A protein surface made mostly of helices, with greasy side chains scattered among charged and polar ones, sets a binder two tasks at once. It must cover the nonpolar atoms, and it must compensate any polar group that it deprives of water. Such a site, on a SiaC family regulatory phosphoprotein domain-containing protein from Pseudomonadota, was the target for a 123-residue nanobody.

Target sequence: MEKFYLAATNNTPEVDFDFPQRRLSLKGESYPESAAAFYGDILTKTNAFLDTLDQEKIDVSIQLLYFNSSSTKMLFSFFEMLYQAAEAGNAVRLDWYHDVDDETILEFGLELAEDFPAIEFHAHAVE

Starting nanobody: QVQLQESGGGLVQPGGSLRLSCAASGFTFSSYAMNWVRQAPGEGREWVSSIWSRGDRTYYADSVKGRFTIARDNVKNTLYLLMDSLKSDDTAVYYCARALFIVPEVLELFDSWGQGTQVTVSS

Computed backbone of the complex, before any changes:
């Protein structure tokens, strides 16, 4: 699969999915007018990519300064896909970046780590 | 051709129980998430419950949590909804719907739908 890139906007994060290198990155803020319209194709491509993997390493980097409740639902499905890939024997690493002062973002990441124990979770405080 | 066919609807008294089934064919059932959605007369469609392809994770709308149980049999290619403690507010046409992944309440991502089965809860 070729790289998939969407530039950030005021309302949506940068999407940098380097499928050949097995590196997936979301960065910015997420307030899409329609979470389904923005994330639907992203999730479809991710699922197709993960289906091609057999005991591979996948590096995921999430640096979302803010995301609304509709984005949270889409992100949950994204992490469920990653969890299924990890349960199938892939090594999935999730680097979760949060503002040092934002306990809400950190707590969400820690809940993901509890919900998806097969994913190798690492939290990073940034300034 | 993807086909989803619901059955098991009917008339039941408040507090009663009902089991809905959805027979699936024309696709690899075990590769898809499955959903229940309902539509009361004159209202929009309301997401009810979802289950992942392996059956290991389930999700429920707050209005049915604790009363309804979603299940699937990947050998028989059948989706189920066990409904207990039924209320008049549960009266609706119940649809099963297929999705590649689950995003609760986001019906735009459901790619195939059954024709529905009527559930009526009245005394």
């Amino acid at each position: 699969m070729e790289k998939f890139y969407l530039a950030a906007t005021n309302n949506t994060p940068e999407v940098d999915f380097d499928f050949p290198q097995r590196r997936l990155s979301l960065k910015g803020e997420s307030y899409p007018e329609s979470a389904a319209a923005f994330y639907g194709d992203i999730l479809t491509k991710t699922n197709a990519f993960l289906d091609t993997l057999d005991q591979e390493k996948i590096d995921v980097s999430i640096q979302l300064l803010y995301f609304n409740s509709s984005s949270t639902k889409m992100l949950f499905s994204f992490f469920e896909m990653l969890y299924q890939a990890a349960e199938a024997g892939n090594a999935v690493r999730l680097d979760w970046y949060h503002d040092v002062d934002d306990e809400t973002i950190l707590e969400f990441g820690l809940e993901l780590a509890e919900d998806f124990p097969a994913i190798e979770f690492h939290a990073h405080a940034v300034e | 051709q993807v086909q989803l066919q619901e059955s098991g609807g009917g008339l039941v008294q408040p507090g009663g129980s009902l089991r809905l089934s959805c027979a699936a064919s024309g696709f690899t059932f075990s590769s898809y998430a499955m959903n229940w959605v309902r539509q009361a007369p004159g209202e929009g469609r309301e997401w009810v419950s979802s289950i992942w392809s392996r059956g290991d994770r389930t999700y429920y709308a707050d209005s049915v949590k604790g009363r309804f149980t979603i299940a699937r049999d990947n050998v028989k290619n059948t989706l189920y909804l066990l409904m207990d403690s039924l209320k008049s507010d549960d009266t609706a046409v119940y649809y099963c719907a297929r999705a590649l992944f689950i995003v609760p309440e986001v019906l735009e991502l459901f790619d195939s739908w059954g024709q529905g089965t009527q559930v009526t809860v009245s005394s």

All structures and binding outcomes described here were predicted by computation, and none was measured. Residues are numbered sequentially along each chain, without an antibody numbering scheme. Each variant was made from the best design so far, called the parent, and its mutations were carried forward only if it outranked that parent.

## Variant 1: F101Y

In the nanobody's CDR3 loop, Phe101 lay against target Leu43 and Met81. Under F101Y, the interface was predicted to become weaker. The variant could not be placed reliably on the target, but the added hydroxyl was plausibly unwelcome among nonpolar neighbours.

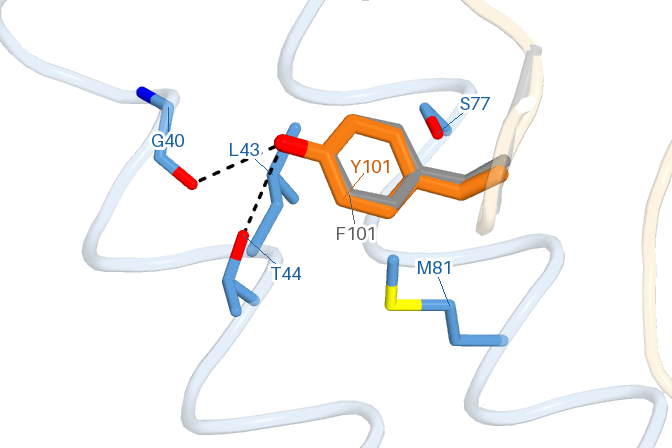
F101Y, with the old side chain gray, the new one orange, and target residues including Leu43 and Met81 blue. Dashes in these pictures mark polar contacts in a single prediction; the description keeps to bonds found in a majority of the models.

## Variant 2: S53K

Ser53, in CDR2, only grazed target Gln84. Of the parent and the S53K variant, the better predicted binder was by far the variant, which became the new parent. Lys53 formed a salt bridge with target Asp51, and contacts shifted in both loops. The longer side chain probably reached the target where serine fell short, though the gain need not have come from the charge itself.

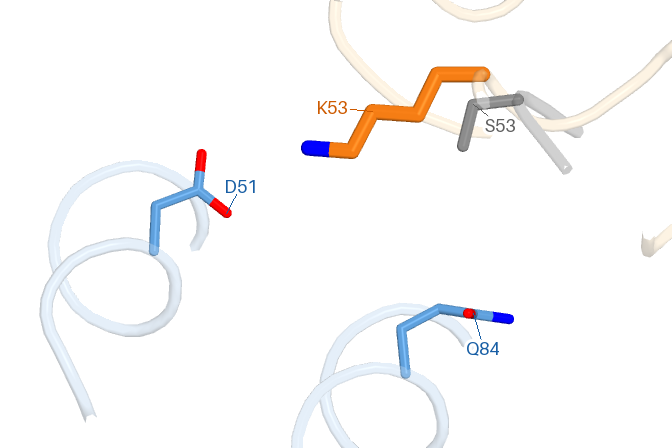
S53K beside target Asp51 and Gln84.

## Variant 3: R57W and F101Y

Binder Arg57 paired with target Glu80 and rested on Tyr83 and Phe116, while Phe101 touched target Leu43, Asn47 and Met81. Together, R57W and F101Y appeared highly detrimental to predicted binding. No dependable model of the complex emerged. F101Y had already been unfavorable alone, and removing the arginine's charge may have added to the cost.

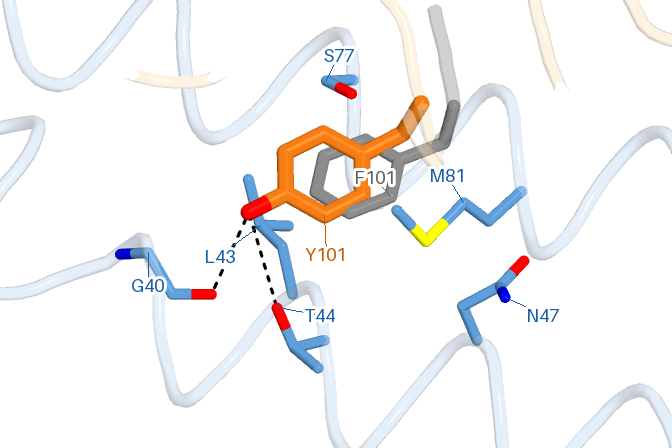
F101Y among target residues including Leu43, Asn47 and Met81.

## Variant 4: Y59F

Binder Tyr59 contacted target Phe76 and Glu80, hydrogen bonding to the latter. With Y59F, the modelled interface became weaker. The ring still met Phe76 but no longer engaged Glu80, which suggests that the hydroxyl had been a useful link to the carboxylate.

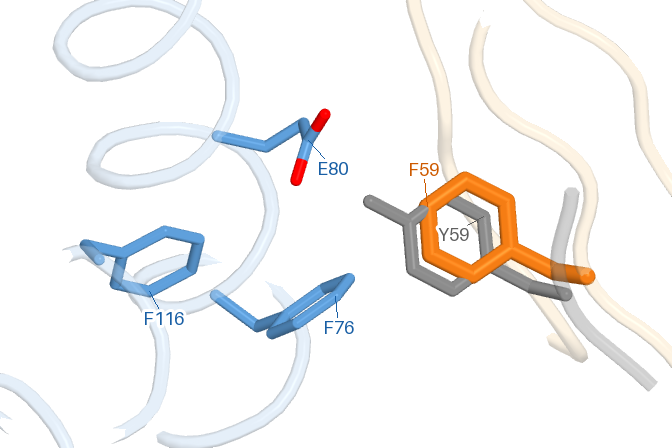
Y59F near target Phe76, Glu80 and Phe116.

## Variant 5: I102V

Binder Ile102 leaned on target Glu80 and made a backbone hydrogen bond to target Ser77. Between the parent and the I102V variant, the parent was expected to bind better. Valine kept the backbone bond but lost the Glu80 contact, so isoleucine's extra carbon probably improved the fit.

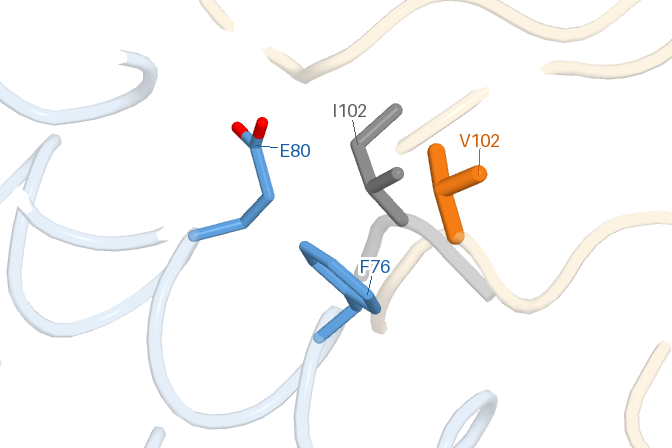
I102V with target Phe76 and Glu80.

## Variant 6: Y59R and E105Y

Binder Tyr59 engaged target Phe76 and Glu80, and binder Glu105 formed a salt bridge with target Lys73. The combination of Y59R and E105Y appeared very damaging to computed binding. Arg59 stayed against Phe76 and paired with Glu80, whereas Tyr105 touched Lys73 without balancing its charge. The new salt bridge apparently did not make up for what was lost, although the two mutations' effects could not be separated here.

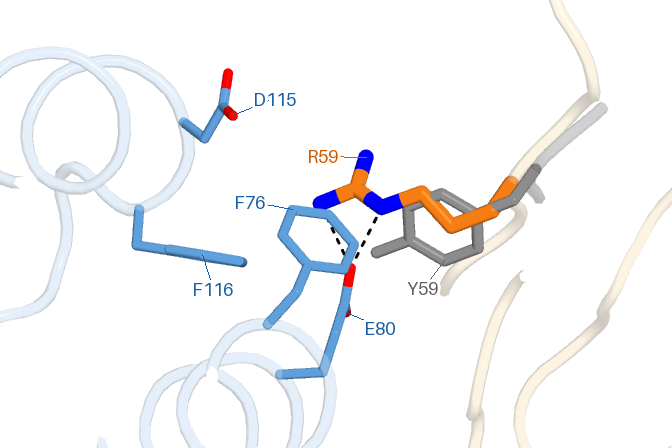
Y59R beside target Phe76, Glu80, Asp115 and Phe116.

## Variant 7: I102H and E105D

In the parent, Ile102 met target Ser77 and Glu80, and Glu105 both lay along target Lys73 and paired with it. Under I102H and E105D, the interface was predicted to weaken. His102 kept the old contacts and added a hydrogen bond to Glu80, but binder Arg57 lost its salt bridge to that residue. Asp105 retained the charge pair without the accompanying packing. Either loss could have contributed.

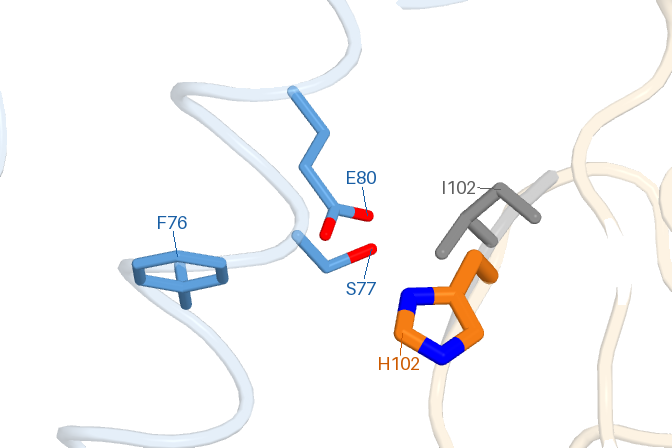
I102H near target Phe76, Ser77 and Glu80.

## Variant 8: D56N and P104V

Binder Asp56 scarcely reached target Gln84, and binder Pro104 sat against target Phe76. Of the parent and the variant carrying D56N and P104V, the better modelled binder was the variant, and both mutations were kept. Asn56 hydrogen bonded to Gln84, while Val104 stayed on Phe76. Binder Arg57 exchanged its salt bridge with target Glu80 for a hydrogen bond to the backbone of target Asp115. A neutral amide may suit this acidic region better than a carboxylate, but neither mutation was tried alone.

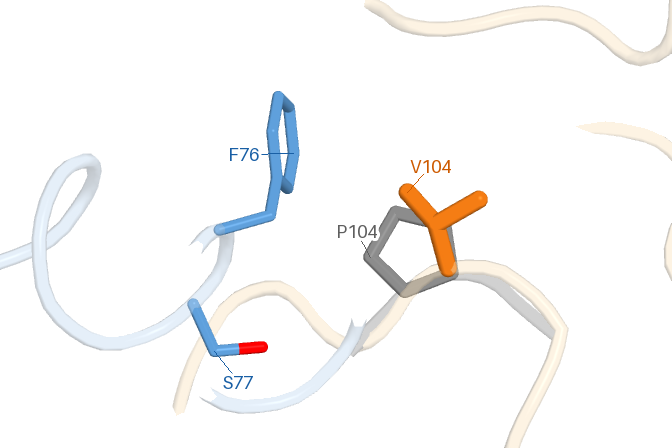
P104V with target Phe76 and Ser77.

## Variant 9: L100P

Binder Leu100 rested on target Thr44. L100P appeared detrimental to predicted binding. Pro100 made a backbone hydrogen bond to target Asn47 but gave up the Thr44 contact, and its ring may also have constrained the loop unfavorably.

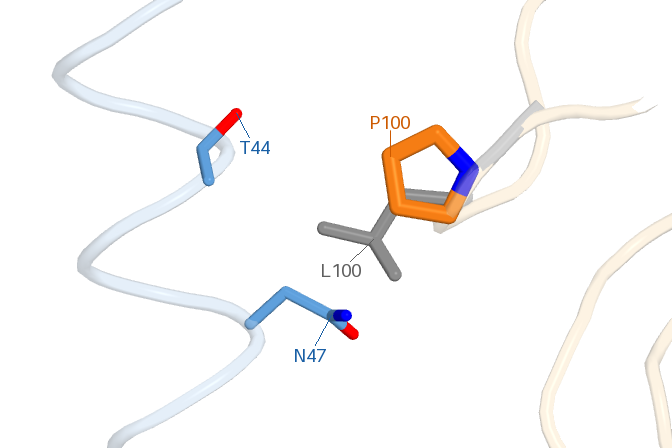
L100P beside target Thr44 and Asn47.

## Variant 10: E105Y

Binder Glu105, still paired with target Lys73, was now mutated on its own. Under E105Y, the computed interface became weaker. Tyrosine remained against the lysine, and the salt bridge was the only contact lost, pointing to a real contribution from the negative charge.

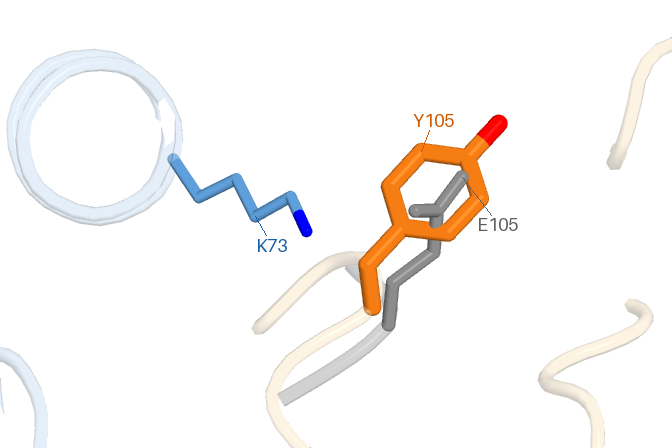
E105Y next to target Lys73.

## Variant 11: K53Y and L109M

Binder Lys53 paired with target Asp51, and binder Leu109 touched target Ala36 and Met74. Between the parent and the variant with K53Y and L109M, the parent was predicted to be much the better binder. The variant's position on the target was too uncertain to interpret, leaving the responsibility of each mutation open.

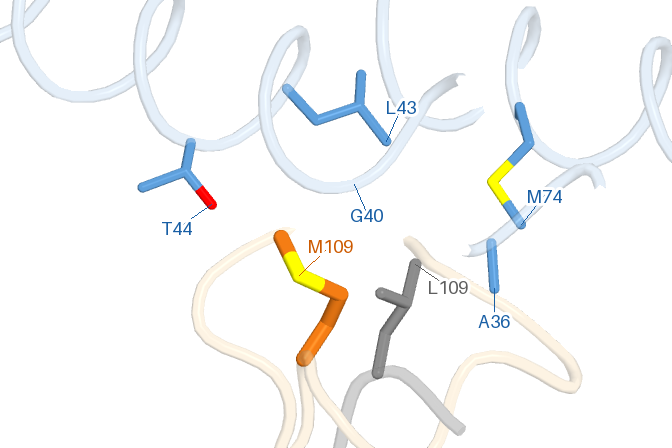
L109M among target residues including Ala36, Gly40 and Met74.

## Variant 12: W52T

Binder Trp52 lay against target Gln84 and hydrogen bonded to it. W52T appeared beneficial to modelled binding and was carried forward. Thr52 still touched Gln84, though without the hydrogen bond. The contacts do not explain the gain; relief of crowding by the bulky indole is one possibility.

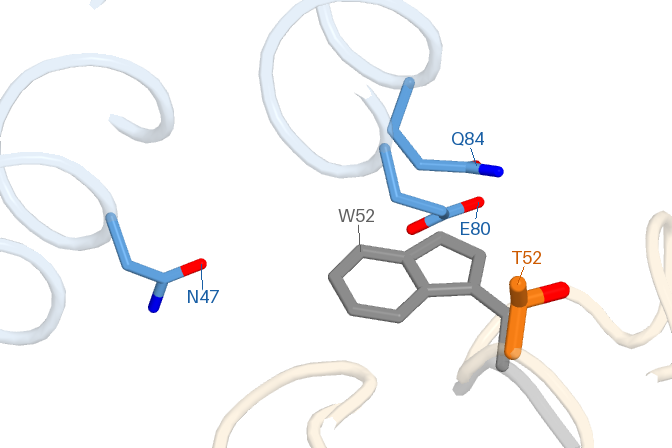
W52T near target Asn47, Glu80 and Gln84.

## Variant 13: T52R and K53N

The parent's Thr52 contacted target Gln84, and its Lys53 paired with target Asp51. Under T52R and K53N, the interface was expected to be neither stronger nor weaker, so the parent was retained. Arg52 formed salt bridges with target Glu80 and Glu87. Asn53 merely brushed Gln84, and binder Arg54 and Asn56 lost their hydrogen bonds to it. The gains and losses may have roughly cancelled.

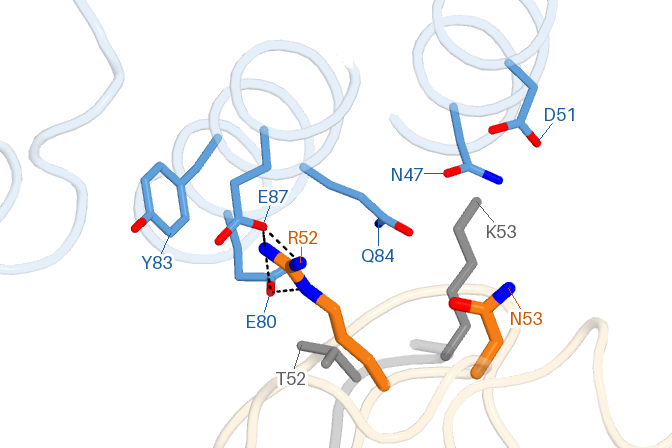
T52R and K53N with target residues including Asp51, Glu80, Gln84 and Glu87.

## Variant 14: L100V and F101E

Binder Leu100 met target Thr44, while Phe101 nestled against target Leu43, Ser77 and Met81. Of the parent and the variant with L100V and F101E, the better predicted binder was the parent. Val100 touched target Leu43, Thr44 and Asn47. Glu101 kept contact with Met81 but brought its charge close to target Glu80. Repulsion and loss of the aromatic ring are likely causes, though the valine's share is unknown.

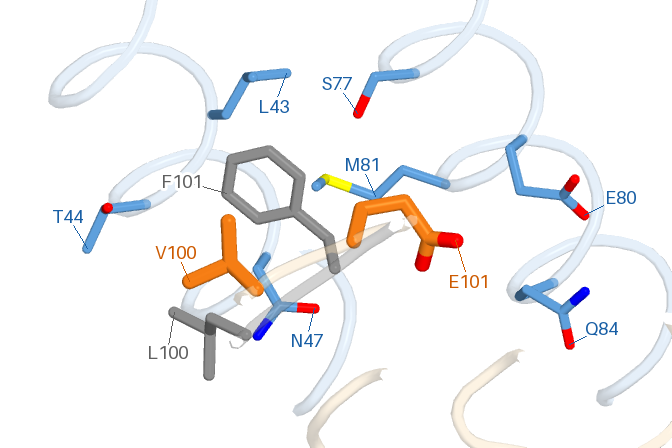
L100V and F101E among target residues including Leu43, Thr44, Glu80 and Met81.

## Variant 15: L109I

Binder Leu109 contacted target Ala36 and Met74. L109I appeared harmful to computed binding. Isoleucine kept both partners, while in the other loop binder Arg54 lost its hydrogen bond to target Gln84. The local contacts offer no explanation, although the altered branching may have fitted less well.

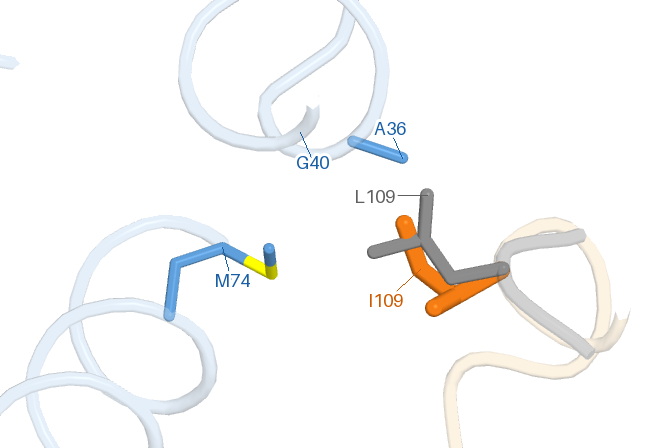
L109I beside target Ala36, Gly40 and Met74.

## Variant 16: K53Y

Binder Lys53 formed its salt bridge with target Asp51. With K53Y alone, the predicted interface was about as strong as before, and the parent stayed. Tyr53 gave up Asp51 and settled against target Gln84, suggesting that another long side chain could replace the charge pair with packing. This casts suspicion on L109M in variant 11, although that variant still had Trp52.

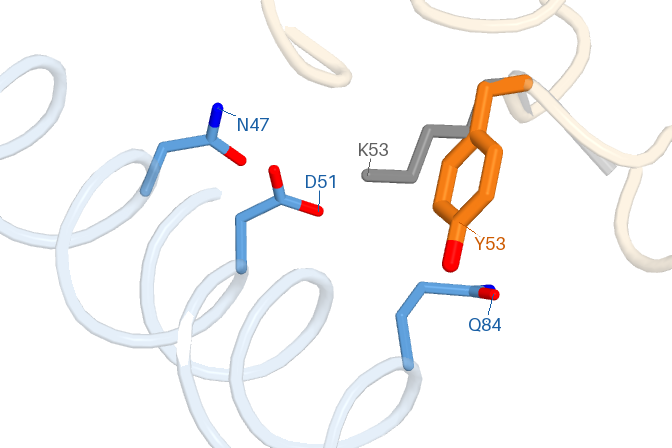
K53Y near target Asn47, Asp51 and Gln84.

## Variant 17: F101Q

The ring of binder Phe101 touched target Leu43, Ser77 and Met81. Between the parent and the F101Q variant, the parent was expected to bind far better. Gln101 retained only Met81. Since glutamine is uncharged, the result suggests that the nonpolar ring mattered in itself, apart from any question of repulsion.

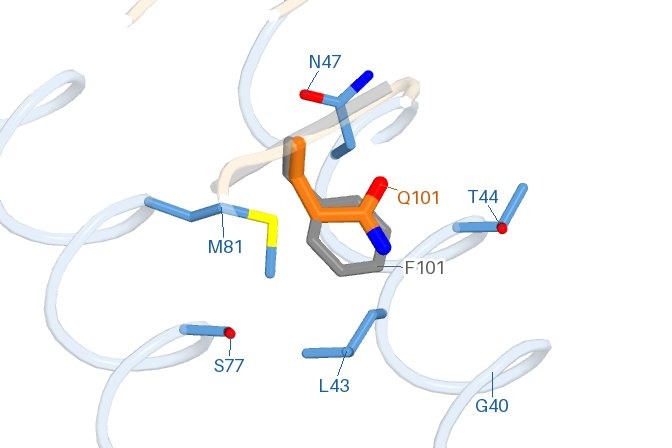
F101Q among target residues including Leu43, Ser77 and Met81.

## Variant 18: L109R

Binder Leu109 covered the nonpolar side chains of target Ala36 and Met74. L109R appeared severely detrimental to predicted binding. Arginine left both, touching target Gly40 and hydrogen bonding to target Thr44. Binder Val104 and Glu105 also lost their packing against target Phe76 and Lys73, respectively, so the long, charged side chain probably unsettled this stretch of CDR3.

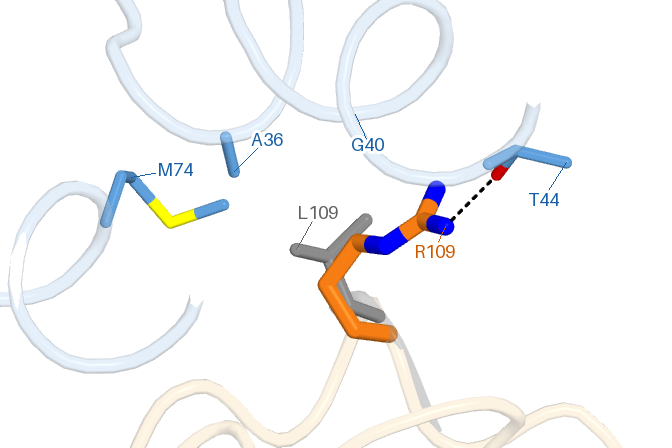
L109R with target Ala36, Gly40, Thr44 and Met74.

## What the target favored

The best design overall was variant 12, which carried W52T, S53K, D56N and P104V and was predicted to bind far better than the starting nanobody.

Final nanobody: QVQLQESGGGLVQPGGSLRLSCAASGFTFSSYAMNWVRQAPGEGREWVSSITKRGNRTYYADSVKGRFTIARDNVKNTLYLLMDSLKSDDTAVYYCARALFIVVEVLELFDSWGQGTQVTVSS

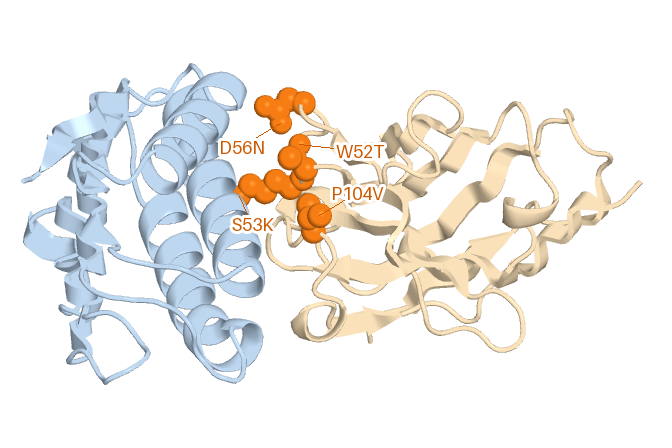
The final complex, with the target pale blue, the binder pale orange and the side chains that differ from the start shown as orange spheres.

In CDR3, the predictions favored closely fitted nonpolar side chains: phenylalanine at 101 against target Leu43 and Met81, leucine at 109 against target Ala36 and Met74, leucine at 100 and isoleucine at 102. Polar contacts complemented this packing, with the backbone of binder residue 102 bonded to target Ser77 and a glutamate at 105 paired with target Lys73.

In CDR2, which faced a more acidic surface, they favored threonine over tryptophan at 52, a long side chain such as lysine or tyrosine at 53, and tyrosine at 59 beside target Phe76 and Glu80. Asparagine at 56, bonded to target Gln84, was favored jointly with valine at 104.

The predictions argued against polar groups at binder position 101, a charge or different branching at 109, proline at 100 and removal of the acid at 105. A new hydrogen bond or salt bridge was no assurance of better modelled binding when it came at the expense of existing contacts.